The target was the protein with UniProt accession A9BAB2.

Target sequence: MRQRLTVSESKAIFHKEFPFVVPAVYRRLVDELIVELNLLKNQERFVADGVFAIGLTSIFLDFTKGYKPENQKGILLEAICKCTGFSASNLEQIALEAKKLANGLNTNEIKSLITDNNRDEKESTYKLINKNNHYSRIIAIGIYKLVDMQSNGFNKEEATENSYLDLVNNFGYTKERVEKDVNLYKSSLDKIEKALELIEMNIKDEKRRNKERVSRTKPGQ

Starting minibinder sequence: SDEELYQRAESLKESGQFDQARDIFSRVVQRYPDHAKAWRELGRTLQEMGDYQRAVDSFRQAISMNPEDVDAYKRMAESLRRMGQYWEAIEMYWRALEINPDDEQIYRAMEEAYRLYYEE

Here is the predicted structure of the unmutated complex.
């Protein structure tokens, strides 16, 4: 029988591995990833494949764009992975390999890479793209990002949405579920970007008020 | 008196007379719509009766008046989960964790909600 870490136990390991303060704006991201990774680690059908790795690394990078100090981002990802039984360096390498494999492929070519129990694949191809992996929001974002990379940053909203949804059934998921999770991701990313803008505006306003306060007290003496 | 009415409704709820408790708490919140505790207790009563939608509505009122009420968030999440609104339940659990970040009970309930969300 396999022992399962509780979220509290994983968070204790996280704080040991990340001995810095996580700014409040990022705490939900960190805790949410720990909860989801903890759940996935113990799922029989779960494979940390290329689509999952793209999803996880993309979510982390997108949500931590404003993270300061910059040199702690790598340590943060490492701590999140380690406290849930994953290797950040391994997942980053798998994501890179999957991105290279998918680069320049159209949707139909990607469909041909999606196989269940492929015995004759090159080791990296079999491990990178699997049908019927245990579903998660992380994989939904991985599918979305996989197609987004096809467009080379070209952003036609209708084409982008239709393109990734065309793959969903090939992975063994429903379009409704994946689309819902991608839309939740976009909404959450917009919220954190707006929160960071407000924090920056408040810091600038506080500095301006402090300069004005100091000016008023000194000239009148 | 209004305090006596509230106390009677609490007593009825504790004795399992949920219909009567609901009716009295409903009158209290109609007369005093900013009574955060009465909204929360109405929500708890409705939850015991299996009326999860009205429970959620009552807890939302309590939260609007006391946004630090961890119990109201937790119970709202439980009612949402019972209605199969798993993502909405997860969001309420996260709000409770913003207030009380080390509550193991909340994390276990939220982990169950994530499991249900993915296993449909």

All structures and effects described here were computed, by modelling each complex and scoring its interface, rather than measured.

The first mutant changed the binder from M to L at position 110 and R to E at position 115. M110 had rested against target V35, while R115 only grazed target L39. The predicted effect was strongly positive, and this became the baseline. E115 packed against L39 and binder Y114 gained packing against target E32, although L110 had no lasting contact. The helix may have seated better, but neither change could be credited alone.

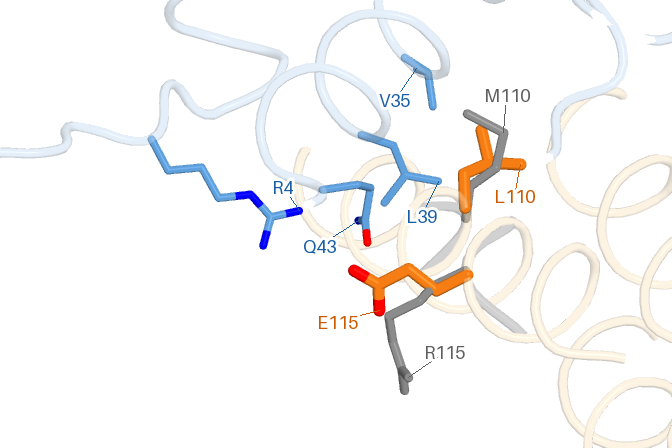
M to L at position 110 and R to E at position 115 (old side chains gray, new orange), with target R4, V35, L39 and Q43 in blue. Each close-up shows one of several predicted models, with close polar atoms joined by dashes; the discussion ignores those that don't recur across predictions.

Next came Y to F at position 114, E to R at position 115 and E to D at position 119. Y114 had hydrogen-bonded to target E32 and packed against E32, V35 and E36; E115 touched target L39, and E119 had no regular partner. The mutant scored level with the baseline and was dropped. The binder adopted a different pose, with F114 against target D31, E32 and V35 and R115 brushing target R28, which obscured the value of the lost hydroxyl.

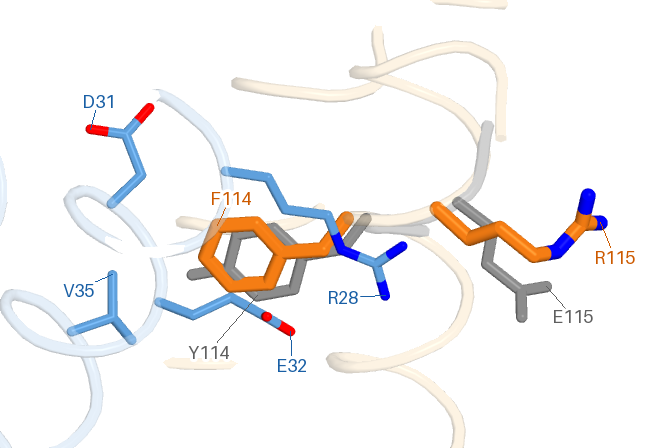
Y to F at position 114 and E to R at position 115 near target R28, D31, E32 and V35, with the old binder overlaid on the new pose.

The third mutant paired E to Y at position 88 with E to R at position 115. Of the old residues, only E115 consistently touched the target, at L39. The pair was predicted to stabilize the complex and was kept. R115 also packed against L39, Y88 found no partner, and binder W87 and Y117 lost packing against target R137. These contacts did not explain the gain.

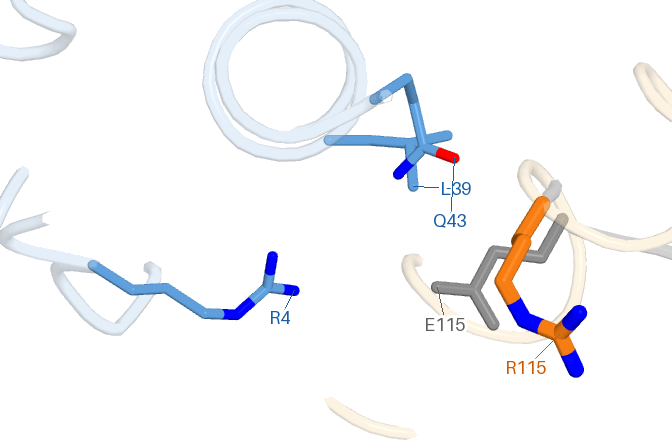
E to R at position 115, with target R4, L39 and Q43.

The fourth combined W to Y at position 87, Y to E at position 88 and E to Y at position 119. W87 had lain against target L184, Y88 was unengaged, and E119 skimmed target Q43 and H134. The predicted effect was neutral, so the baseline stood. Y87 retained L184, while Y119 packed against target L39 and H134 and hydrogen-bonded to Q43. Extra contacts thus brought no net gain.

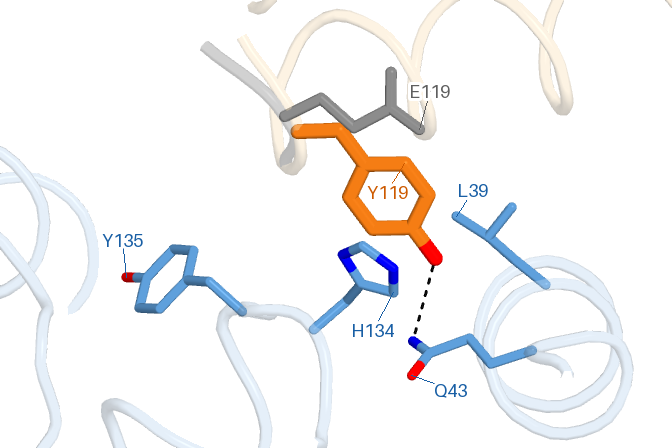
E to Y at position 119, with target L39, Q43, H134 and Y135.

W to Y at position 87 was then tried with R to A at position 95 and R to Q at position 115. W87 and R115 had touched target L184 and L39, respectively; R95 had no steady partner. This scored about even and was set aside. Both contacts survived and binder L110 reached target V35, perhaps offsetting hydrogen bonds lost from binder Y107 to target D31 and from binder Y118 to the target R137 backbone.

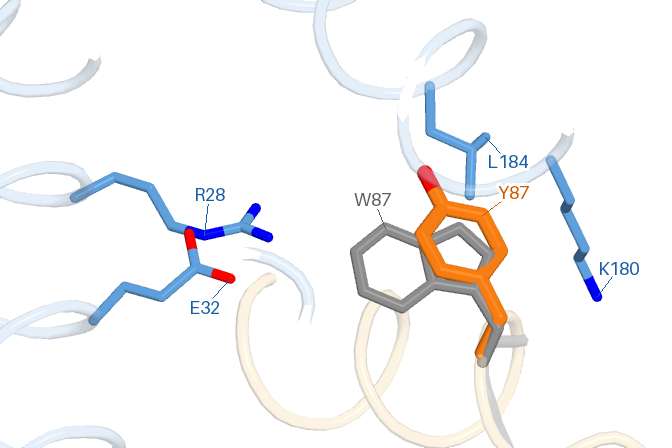
W to Y at position 87, with target R28, E32, K180 and L184.

The sixth mutant joined W to Y at position 87, which touched target L184, with N to D at position 100, an unengaged loop site. Predicted stability was essentially unchanged, and neither was kept. Binder E104 gained a hydrogen bond to target S8, while binder Y118 lost its bond to the target R137 backbone. Y87 again covered L184, suggesting that either ring could serve.

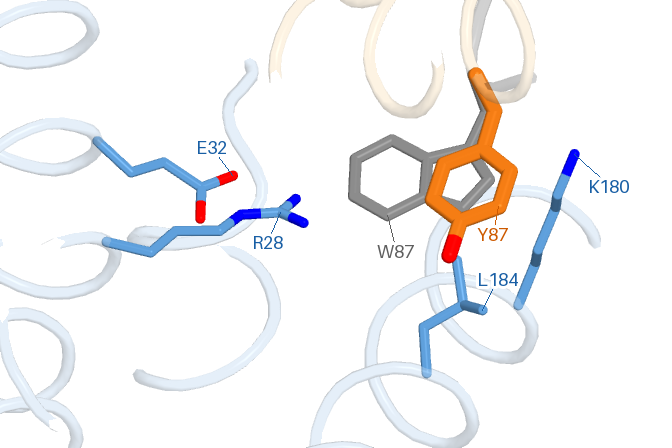
Target R28, E32, K180 and L184 around the change from W to Y at position 87.

R to A at position 108, made alone, shortened a side chain with no persistent target contact. Its predicted effect was neutral, leaving the baseline in place. A108 was equally uninvolved. Binder E111 gained hydrogen bonds to target N38 and the L39 backbone, possibly balanced by binder Y118 losing its packing against L39.

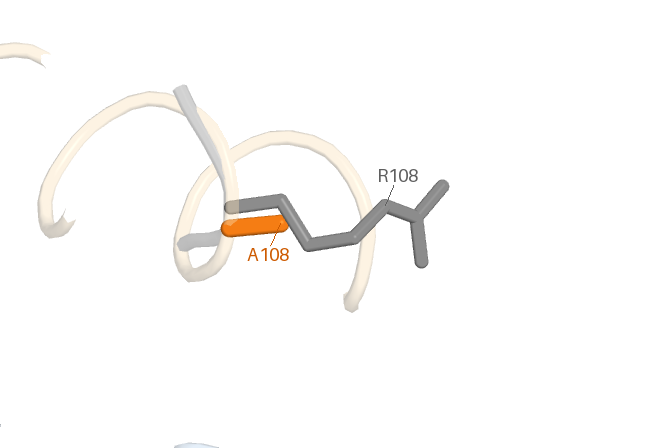
R to A at position 108, with no target residue near enough to draw.

Another single change, R to A at position 115, trimmed a residue lying against target L39. It scored alongside the baseline and was not retained. Alanine still reached L39, so a long side chain appeared unnecessary. Binder Y117 gained a hydrogen bond to target R177, and binder Y107 lost one to target D31.

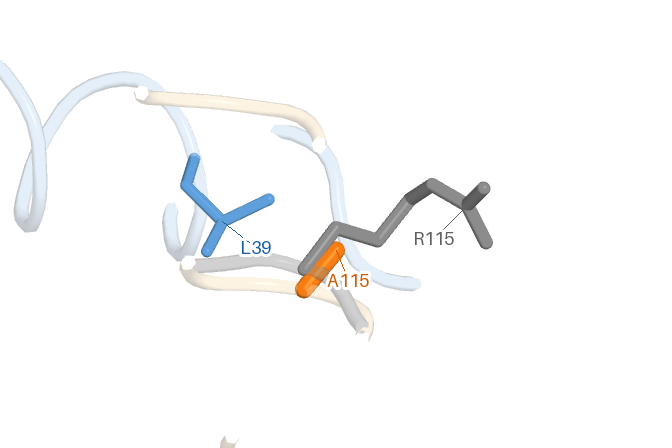
R to A at position 115, beside target L39.

The ninth mutant combined W to Y at position 87 with R to A at positions 95, 108 and 115. Only W87 and R115 had steady partners, target L184 and L39. It scored slightly above the baseline and replaced it. Y87 and A115 preserved those contacts, and binder E111 gained a hydrogen bond to the L39 backbone. Removing long arginines may have freed E111 to reach the target, though no single change accounted for the gain.

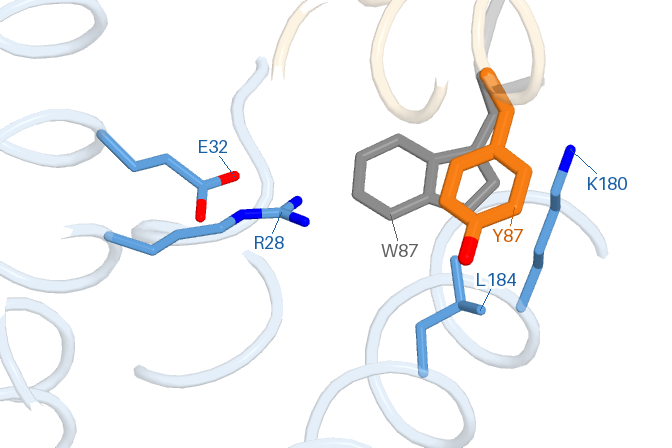
W to Y at position 87, shown with target R28, E32, K180 and L184.

Y to E at position 88 then restored the starting residue where tyrosine had made no lasting target contact. The predicted effect was slightly positive, and the change was carried forward. E88 had no partner either, so contacts offered no explanation. The result hinted that the third mutant had benefited from replacing E115 rather than adding Y88, although the backgrounds differed.

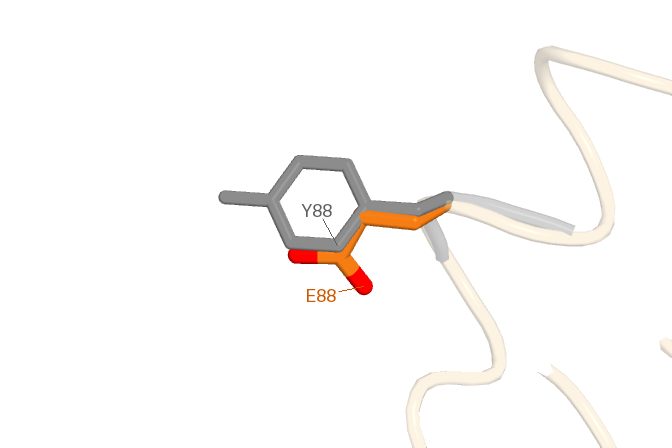
Y to E at position 88, with no target residue close enough to show.

The eleventh mutant was E to W at position 111. The glutamate had packed against target V7 and L39 and hydrogen-bonded to N38 and the L39 backbone. The change was predicted to destabilize the complex and was rejected. W111 kept all but the backbone bond, while binder Y107 lost packing against target V35. The missing bond and added bulk probably outweighed contacts gained with target R177, K180 and D181.

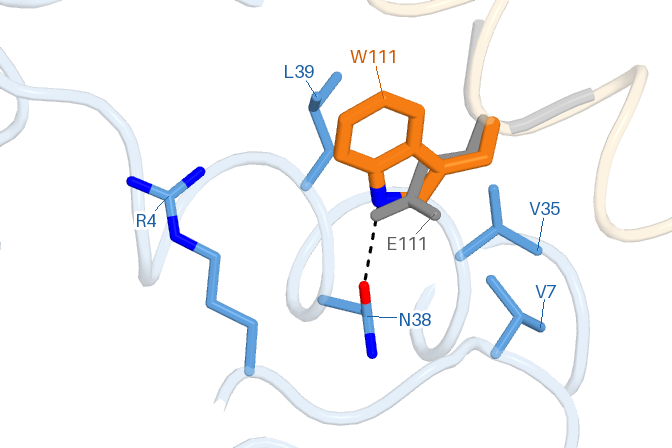
E to W at position 111, with target R4, V7, V35, N38 and L39.

Next were Y to W at position 87, E to Q at position 119 and E to D at position 120. Y87 had touched target L184, E119 lacked a steady partner, and E120 grazed target R177. The mutant scored below the baseline and was discarded. W87 added packing against target R137 and the other two sites behaved as before, but binder E111 lost target V7 and its L39 backbone bond, a possible cause.

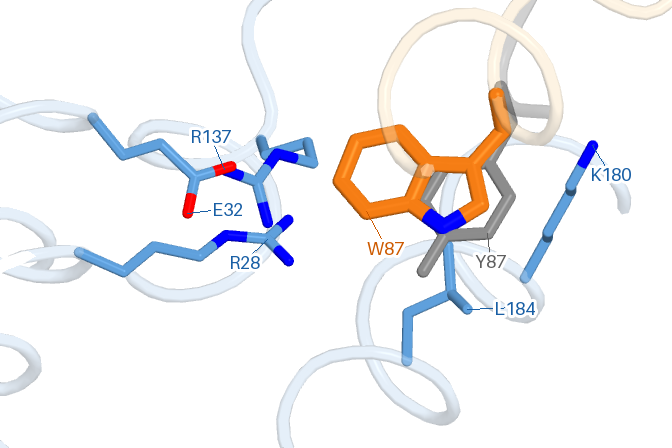
Y to W at position 87, with target R28, E32, R137, K180 and L184.

The thirteenth mutant carried A to R at position 95 and A to Q at positions 108 and 115. Among these alanines, only A115 had a regular partner, target L39. The predicted effect was negative, so the alanines stayed. Q115 still touched L39, but binder E111 lost both its packing and its backbone bond there, suggesting that the longer side chains together disturbed it.

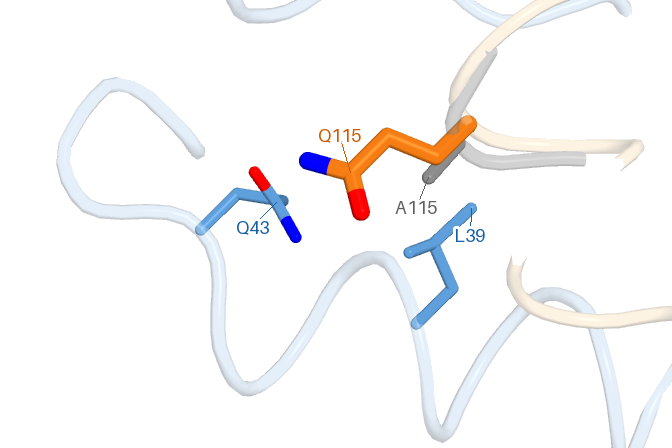
A to Q at position 115, with target L39 and Q43.

Another mutant introduced P to Q at position 101, E to K at position 111 and Y to H at position 114. P101 had brushed target K11, E111 engaged target V7, N38 and L39, and Y114 covered target E32, V35 and E36. It scored far below the baseline and was dropped. The binder could not be placed reliably, so new contacts were unknown. Altering two well-connected residues together was a plausible cause, though losing the loop proline may also have mattered.

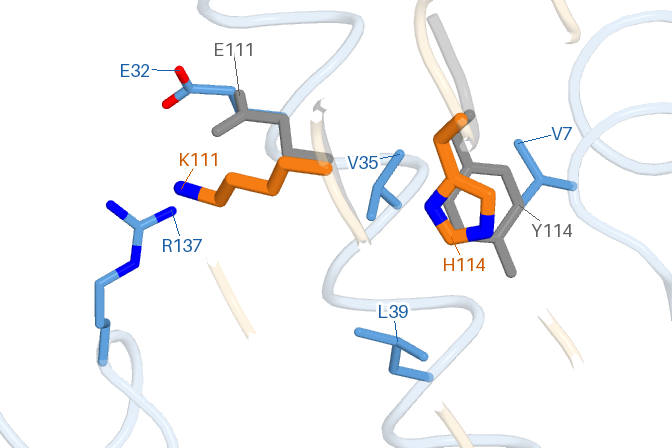
E to K at position 111 and Y to H at position 114 near target V7, E32, V35, L39 and R137, with the old binder overlaid on the new pose.

A to Q at positions 108 and 115 was also tried with A95 left intact. A108 had been unengaged, and A115 lay against target L39. The pair was predicted to destabilize the complex slightly and was not kept. Q115 maintained the packing, but binder E111 again lost its bond to the L39 backbone, which may explain the small decline.

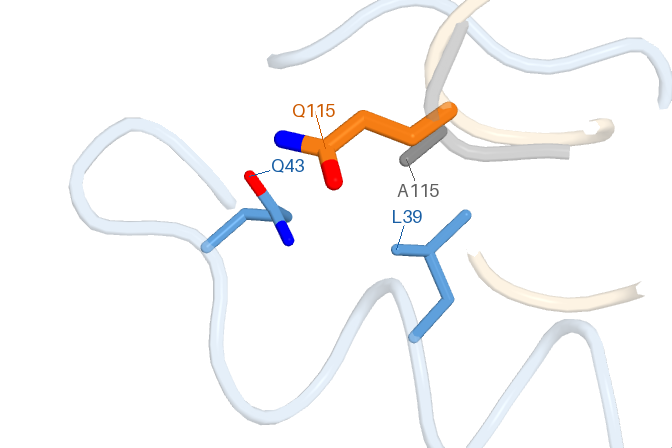
Target L39 and Q43 beside the change from A to Q at position 115.

The best design was the tenth mutant, which scored far above the start and had a confidently predicted interface. It carried W to Y at position 87, M to L at position 110, and R to A at positions 95, 108 and 115.

Final sequence: SDEELYQRAESLKESGQFDQARDIFSRVVQRYPDHAKAWRELGRTLQEMGDYQRAVDSFRQAISMNPEDVDAYKRMAESLRRMGQYYEAIEMYWAALEINPDDEQIYAALEEAYALYYEE

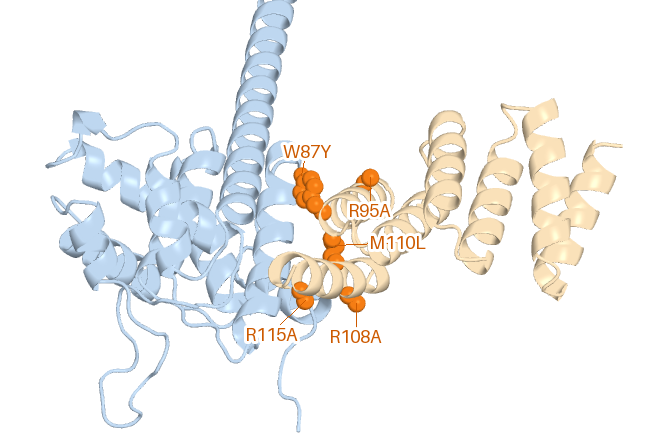
The final complex, with the target pale blue, the binder pale orange and side chains that differ from the start as orange spheres.

Overall, the predictions favored an aromatic binder face, rich in tyrosines able both to pack and to hydrogen-bond. Y107 met target V7, K11, D31 and V35; Y114 met target E32, V35 and E36; Y117 met target R177 and D181; and Y118 met target E36 and residues 135 to 137. Binder W94 covered target R28, D31 and E32, and binder E91 formed a salt bridge with R28. Of these binder residues, only Y114 was varied, and never alone.

At position 111, the predictions favored glutamate bonded to target N38 and the L39 backbone; every lower-scoring mutant with a reliable pose lost that backbone bond. Either tyrosine or tryptophan at 87 covered target L184, and alanine at 115 sufficed for target L39. Leucine at 110 accompanied the largest gain but was never isolated. The predictions disfavored tryptophan at 111, the combination of Q101, K111 and H114, the combination of W87, Q119 and D120, and paired glutamines at 108 and 115, mildly on their own and more clearly with R95.